The starting design is a nanobody (VHH) modelled against bacterial 2,3,4,5-tetrahydropyridine-2,6-dicarboxylate N-acetyltransferase, with all three CDRs resting on the target.

Target sequence: MCTRAAVLIGDHVMFGPNVTVITGSHRTDIVGRYMSTIGNDEKLPDNDSPIVFEGDNWVATGATILKGVTIGYGSIVAAGAIVTNDVPPFCVVGGVPAKIIKMRFREDVLKEHVRILDGLK

Starting binder sequence: QVQLQESGGGLVQPGGSLRLSCAASGFISSYYPLSWVRQAPGEGREWVSYISGNGNFAYYADSVKGRFTIARDNVKNTLYLLMDSLKSDDTAVYYCARIGRRSTRLRSVSGLDVWGQGTQVTVSS

Modelled complex:
């Protein structure tokens, strides 16, 4: 992992091999400056942002998670995906850039699933 | 029939405290992340705070960080916002809202799909 901000990992998170987590970036918006000359003290707040895995996540082999992304509870990141936006709960995302492929459950099944899990606590 | 209903607003002096409540019905509390949003007179809606479905992760707008605390009770299906050290700039209608199932913006106004009717908070001497 190459991190400039926190990486917060909830319970029951599984990582496949070669998962990349990057919390940092560079400014690209200063006219008349090469990007390599813009120092860390010149960054905007959004350049370095925490990544959060809310729990019960499967992050499959070769996925990349970029700064500021929250992976919602119960969601899956498909193999090789590059995640640039937040992932809502209980869904599967994939691709480059990652998009929602499907929801893990129909809503009625999700209600039962959560009820059972809440009962384990 | 998803419904959200805020309560607990009122008039308070600067430096005072309030606790807002939001009763949720018609959906699984422990699954859905929830947010507080506010709208000051003549302003657009401002995202204030977010809490994950299980309550383990909370985030705040910079304008309220350190003064406001979001919490939830999934047994009572209720969301709270504890507001301390209130300032006149905090005067607004406060809404609770639910994060949409397919939202890719978990900590913003644009990701919210169900809204309450709002409760007025007024901070004035």
């Amino acid at each position: 992992m190459c991190t400039r901000a926190a990486v917060l990992i909830g319970d029951h998170v599984m990582f496949g091999p070669n998962v990349t987590v990057i919390t940092g970036s560079h400014r690209t918006d200063i006219v008349g400056r090469y990007m390599s000359t813009i120092g860390n003290d010149e960054k905007l707040p959004d350049n370095d942002s925490p990544i959060v895995f809310e729990g019960d996540n499967w992050v499959a082999t070769g996925a990349t998670i970029l700064k500021g992304v929250t992976i919602g509870y119960g969601s899956i990141v498909a193999a090789g995906a590059i995640v640039t936006n937040d992932v809502p709960p209980f869904c599967v995302v994939g691709g480059v850039p990652a998009k929602i492929i499907k929801m893990r459950f129909r809503e009625d099944v999700l209600k039962e699933h959560v009820r059972i899990l809440d009962g384990l606590k | 029939q998803v419904q959200l209903q805020e309560s607990g607003g009122g008039l308070v002096q600067p430096g005072g405290s309030l606790r807002l409540s939001c009763a949720a019905s018609g959906f699984i509390s422990s699954y859905y992340p929830l947010s507080w949003v506010r709208q000051a007179p003549g302003e657009g809606r401002e995202w204030v705070s977010y809490i994950s479905g299980n309550g383990n992760f909370a985030y705040y707008a910079d304008s309220v960080k350190g003064r406001f605390t979001i919490a939830r009770d999934n047994v009572k299906n209720t969301l709270y916002l504890l507001m301390d050290s209130l300032k006149s700039d905090d005067t607004a209608v406060y809404y609770c809202a639910r994060i949409g199932r397919r939202s890719t913006r978990l900590r913003s106004v644009s990701g919210l799909d169900v809204w309450g009717q709002g409760t007025q908070v007024t901070v004035s001497s």

Residues are numbered sequentially along each chain, not by an antibody scheme. CDR1 lies against the target helix bearing Glu107, Leu110, Val114 and Asp118. CDR2 covers target Leu8, Val52 and Glu54, while CDR3 reaches from target Thr70 and Asp86 to Ile100 and Met103. All structures are predictions, and every effect on binding is computed from them rather than measured. Each trial mutates the best design so far, called the incumbent.

Trial 1, R101N in CDR3, gives a predicted loss. Binder Arg101 lies against target Met103 and hydrogen-bonds to the backbone of target Phe105. Asparagine keeps the Met103 contact but not the hydrogen bond, probably because it is too short to reach.

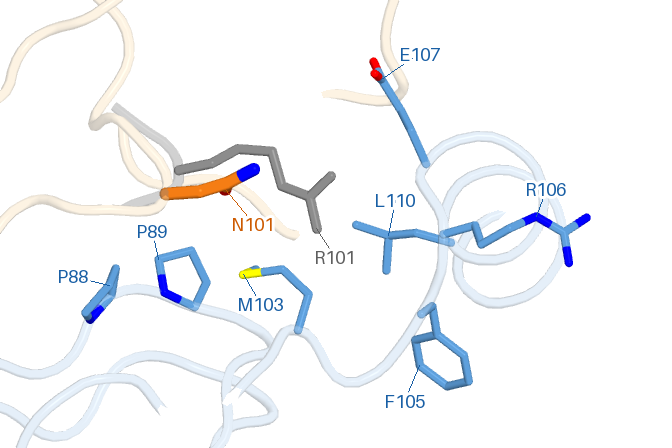
R101N is shown with the old side chain in gray, the new one in orange and target residues, including Met103, Phe105 and Glu107, in blue. The close-ups each come from a single predicted structure, whose polar contacts are dashed; some don't hold up in repeat predictions, and the text doesn't count them.

Trial 2, A58S in CDR2, leaves predicted binding essentially unchanged. Neither alanine nor serine makes a lasting contact with the target, so the added hydroxyl has no evident partner there. The incumbent keeps Ala58.

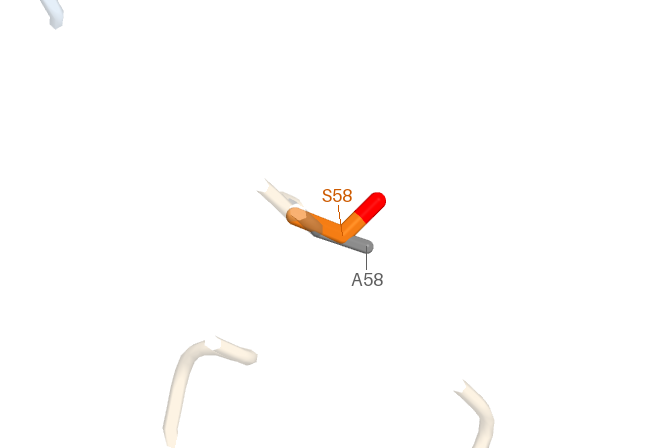
A58S is shown with no target residue near enough to draw.

In trial 3, Y59L in CDR2 is predicted to destabilize the complex severely. Binder Tyr59 rests on Val52 in a target strand. With leucine the binder cannot be placed reliably, so the loss cannot be traced to particular contacts.

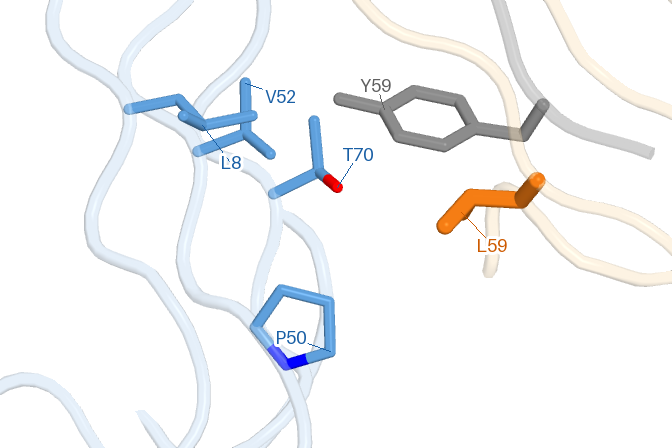
Y59L is shown beside target Leu8, Pro50, Val52 and Thr70.

Trial 4 makes F57R in CDR2, and the mutant is expected to be a much weaker binder. Binder Phe57 covers target Leu8, Gly10, Val52 and Glu54, whereas the arginine variant has no dependable docking arrangement. A flexible, charged side chain is plausibly a poor substitute for a ring on this largely nonpolar patch, even with a glutamate nearby.

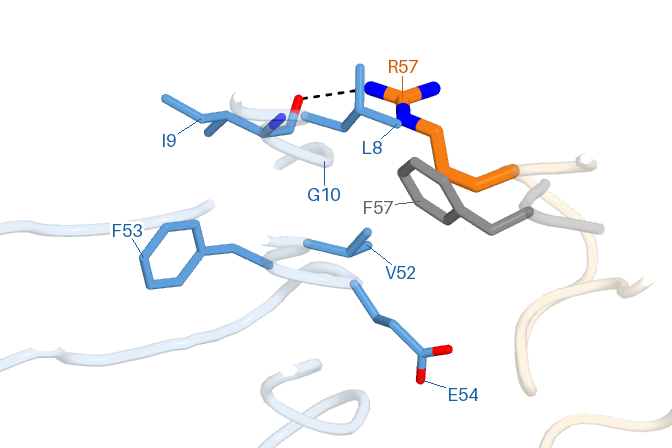
F57R is shown with target Leu8, Gly10, Val52 and Glu54.

Trial 5, P33S in CDR1, is predicted to destabilize the complex. Binder Pro33 sits against target Pro89, which serine only grazes. Binder Phe57 also loses target Leu8, and binder Arg101 loses its hydrogen bond to the target backbone. Proline may therefore supply both a nonpolar contact and a rigidity that helps seat the other loops.

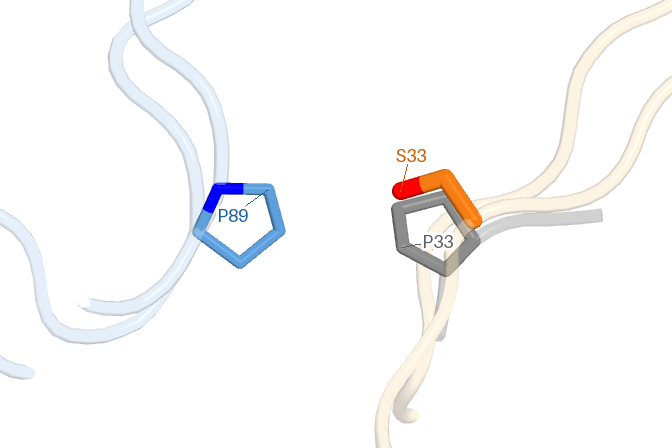
P33S is shown opposite target Pro89.

Trial 6, Y31A in CDR1, brings a predicted gain and becomes the incumbent. Tyrosine contacts target Phe90, Leu110 and Val114, while alanine retains only Val114. Lost contacts do not explain a gain, although the bulky ring may have hindered seating against the helix. In the new incumbent, binder Arg101 also reaches target Leu110 and forms a salt bridge with target Glu107.

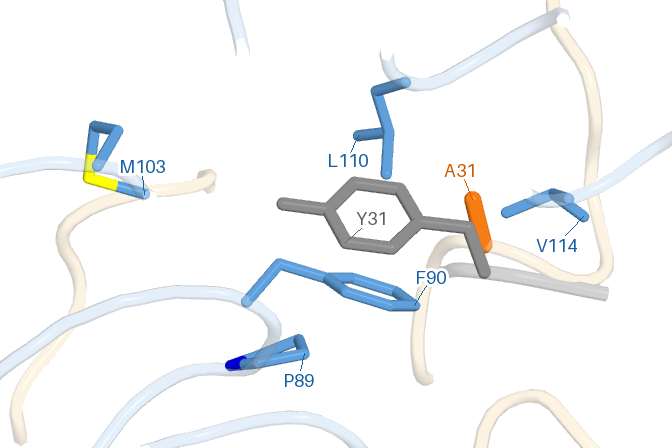
Y31A is shown among target Pro89, Phe90, Met103, Leu110 and Val114.

In trial 7, R107N in CDR3 produces a large predicted loss. Binder Arg107 hydrogen-bonds to target Gly68 and Thr70 in the starting design, but in the incumbent it only brushes Gly68 and Asp86. Asparagine keeps a marginal contact with Asp86. So small a change in contacts does not account for the size of the loss.

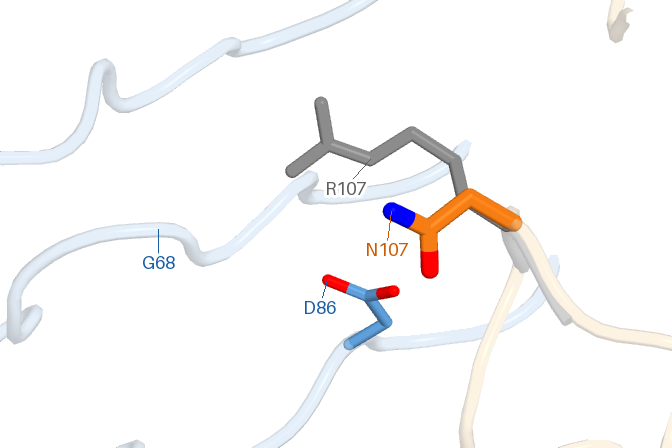
R107N is shown near target Gly68 and Asp86.

Trial 8, N54W in CDR2, is predicted to be roughly neutral and is not retained. Binder Asn54 hardly engages the target. Tryptophan spreads across target Tyr73, Phe90, Val114, Leu117 and Lys121 and hydrogen-bonds to Asp118, while binder Asn56 gains a hydrogen bond to the backbone of target Glu54. However, binder Ala31 and Arg101 lose target Val114 and Leu110, respectively, so the new contacts may simply be traded for existing ones.

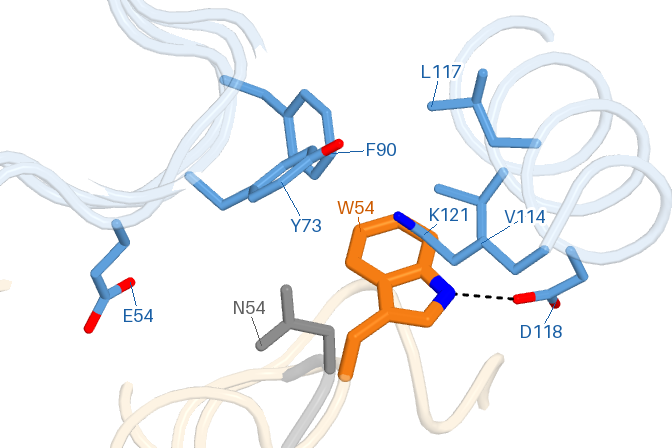
N54W is shown with target Tyr73, Phe90, Val114, Leu117, Asp118 and Lys121.

With R102K in CDR3, trial 9 yields no appreciable predicted change. Binder Arg102 lies on target Ile100 and Met103, and lysine only skims these and Pro88. Close packing here seems dispensable, at least when a long, positive side chain remains. Arginine stays.

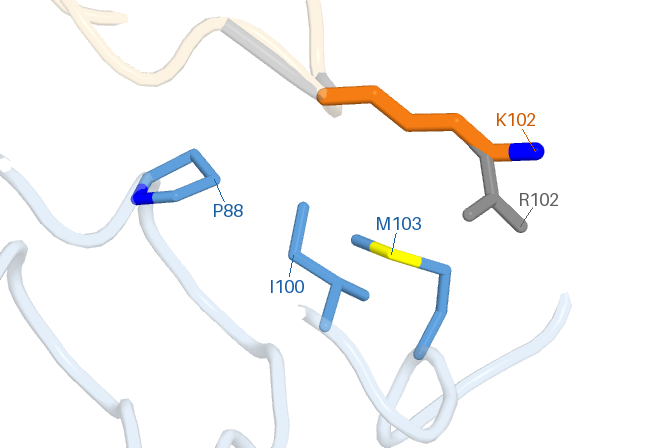
R102K is shown beside target Pro88, Ile100 and Met103.

Trial 10, S52F in CDR2, is predicted to destabilize the complex greatly. Binder Ser52 makes only glancing contact with target Glu54. Phenylalanine reaches target Tyr73, Pro89 and Phe90, but binder Ile28 loses target Val114. The ring may fit only by shifting the binder from a more favorable position.

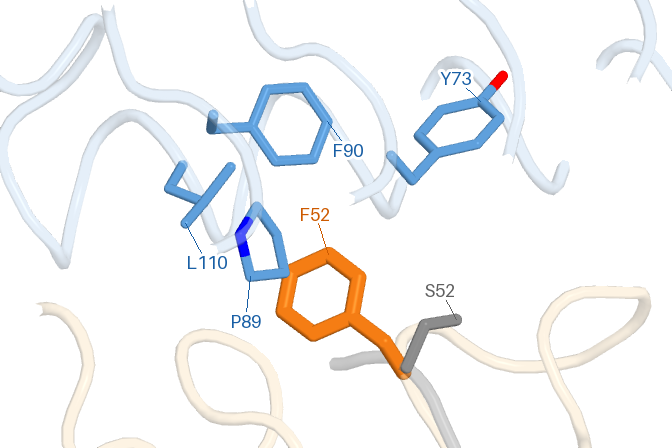
S52F is shown with the old binder laid onto the new pose, near target Tyr73, Pro89, Phe90 and Leu110.

The R101L mutant of trial 11 is expected to be a weaker binder. Leucine contacts target Pro89 and Met103 but gives up arginine's Leu110 contact, its hydrogen bond to the Phe105 backbone and its salt bridge with Glu107. Binder Ile28 gains target Leu110, while binder Ala31 and Tyr32 lose target Val114 and Glu107, respectively. Nonpolar packing apparently cannot replace the polar interactions of the guanidinium group.

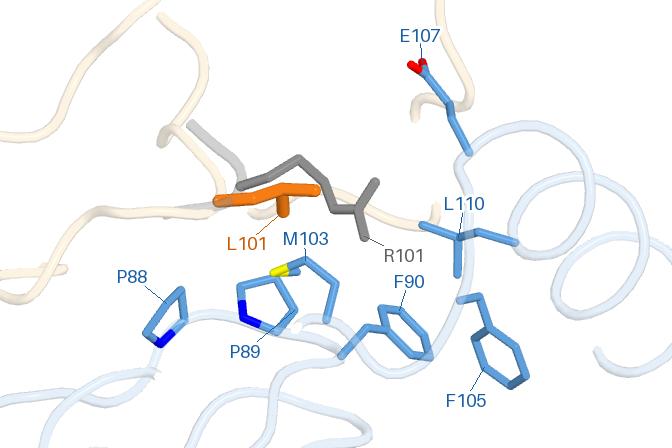
R101L is shown with target Pro89, Met103, Phe105, Glu107 and Leu110.

In trial 12, T104Y in CDR3 leaves the predicted stability about the same and is not carried forward. Both residues form a main-chain hydrogen bond with the backbone of target Asp86. Tyrosine adds packing against target Lys99 and Ile100 and a hydrogen bond to the Ile100 backbone, without evident benefit. The shared main-chain bond may matter more than the side chain.

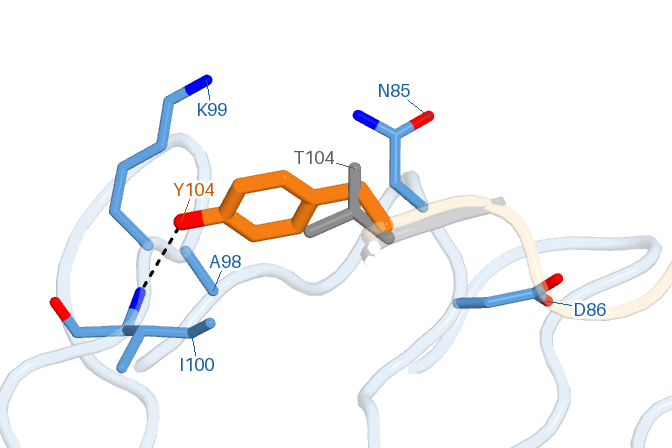
T104Y is shown alongside target Asp86, Lys99 and Ile100.

Trial 13, Y32K in CDR1, results in a predicted loss. Lysine replaces tyrosine's hydrogen bond to target Glu107 with a salt bridge, but the packing on the helix changes too. Binder Phe27 gains target Leu110 and Lys111, binder Ile28 loses target Lys111 and Val114, and binder Arg101 loses target Leu110. This rearrangement may cost more than the charge pair returns.

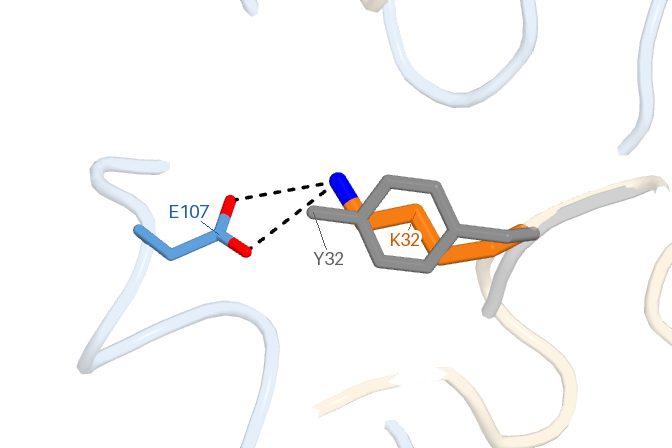
Y32K is shown with target Glu107.

Trial 14, Y59V, gives neither a clear predicted gain nor a loss, and the incumbent keeps Tyr59. Valine lacks tyrosine's contact with target Val52 and makes no other steady one, while binder Ser52 settles against target Glu54. The ring thus appears dispensable in this incumbent. The contacts do not explain why leucine fares so differently, though that mutation is made without Y31A.

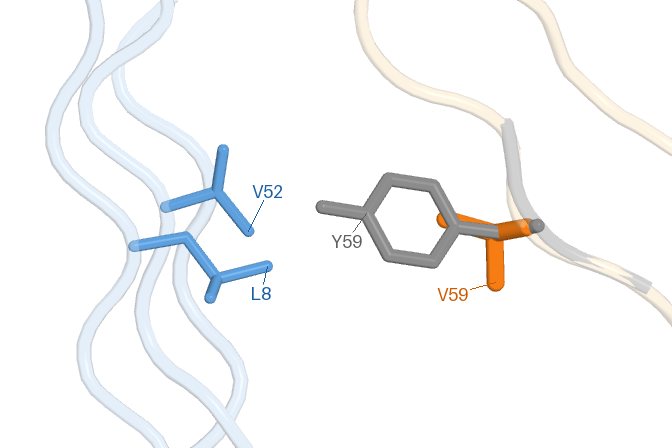
Y59V is shown near target Leu8 and Val52.

In trial 15, R107Y is expected to make a far weaker binder. Tyrosine lies against target Thr70 and hydrogen-bonds to it, whereas arginine only grazes target Gly68 and Asp86. Again the contacts do not explain the result. Both asparagine and tyrosine remove a positive charge near Asp86, so an electrostatic contribution is plausible.

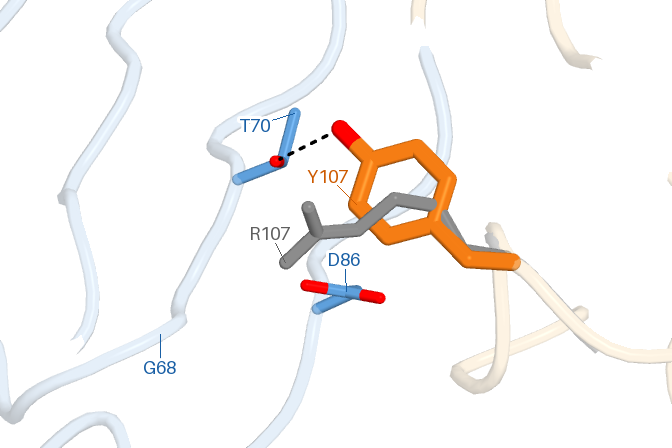
R107Y is shown beside target Gly68, Thr70 and Asp86.

Trial 16, R101W, is predicted to destabilize the complex. Of arginine's target partners, tryptophan keeps Met103 and loses Phe105, Glu107 and Leu110. Binder Thr104 gains target Asn85, and binder Ala31 loses target Val114. An amide, an aliphatic chain and an aromatic ring all fall short here, suggesting that the site favors reach combined with a charged, hydrogen-bonding tip.

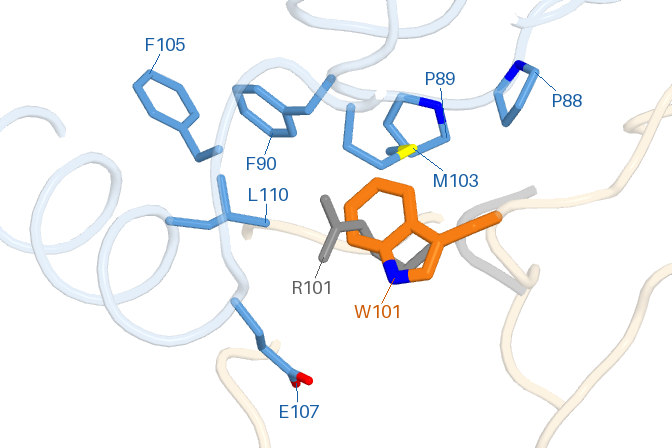
R101W is shown among target Met103, Phe105, Glu107 and Leu110.

Trial 17, Y32D, is predicted to stabilize the complex and becomes the incumbent. Aspartate gives up the hydrogen bond to target Glu107 and has no persistent target contact. Binder Ala31 gains target Phe90 and loses Val114, and binder Tyr59 gains a hydrogen bond to target Thr70. Binder Arg101 loses its packing against target Met103 and Leu110 but keeps its salt bridge. The benefit seems indirect, perhaps a reseating of the loops, and no single contact explains it.

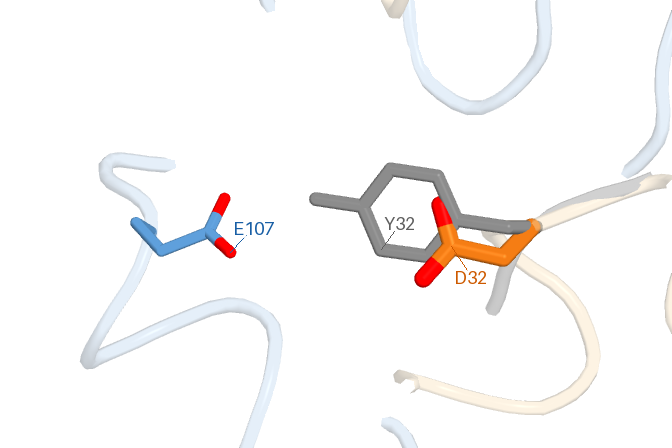
Y32D is shown with target Glu107.

The best design overall carries Y31A and Y32D. Its interface is modelled with confidence, and it is expected to be a much stronger binder than the starting design.

Final binder sequence: QVQLQESGGGLVQPGGSLRLSCAASGFISSADPLSWVRQAPGEGREWVSYISGNGNFAYYADSVKGRFTIARDNVKNTLYLLMDSLKSDDTAVYYCARIGRRSTRLRSVSGLDVWGQGTQVTVSS

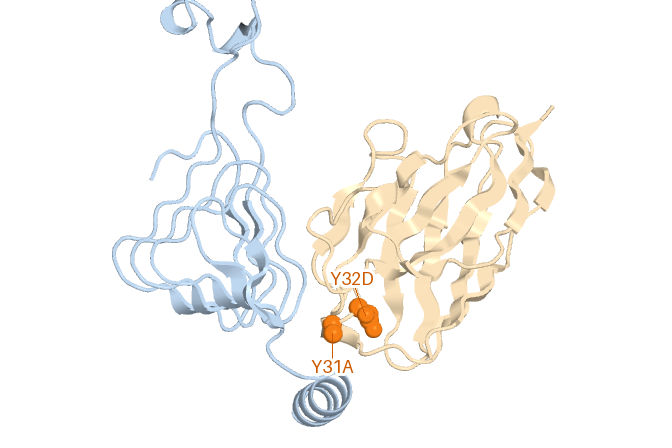
The final complex is shown with the target in pale blue, the binder in pale orange and the side chains from Y31A and Y32D as orange spheres.

Against this target, the predictions favor a CDR1 with compact nonpolar contacts: binder Ile28 on the target helix, Ala31 against target Phe90 and Leu110, and Pro33 on target Pro89. At binder position 32 they prefer aspartate to tyrosine or lysine, although both of those bond directly to the target. In CDR2 they favor aromatic Phe57 over the patch around target Val52, and a small residue at binder position 52. Binder Tyr50, which is never mutated, hydrogen-bonds to target Glu54.

In CDR3 the predictions favor arginine at binder position 101, paired with target Glu107, and at binder position 107, beside target Gly68. Between them, the main chain of binder Thr104 and Leu106 holds target Asp86. The predictions argue against removing either arginine or Pro33, and against placing arginine at binder position 57, phenylalanine at 52 or leucine at 59. Larger rings at binder positions 54 and 104 add contacts without a predicted gain, so preserving the fit of all three loops appears to count for more than adding contacts.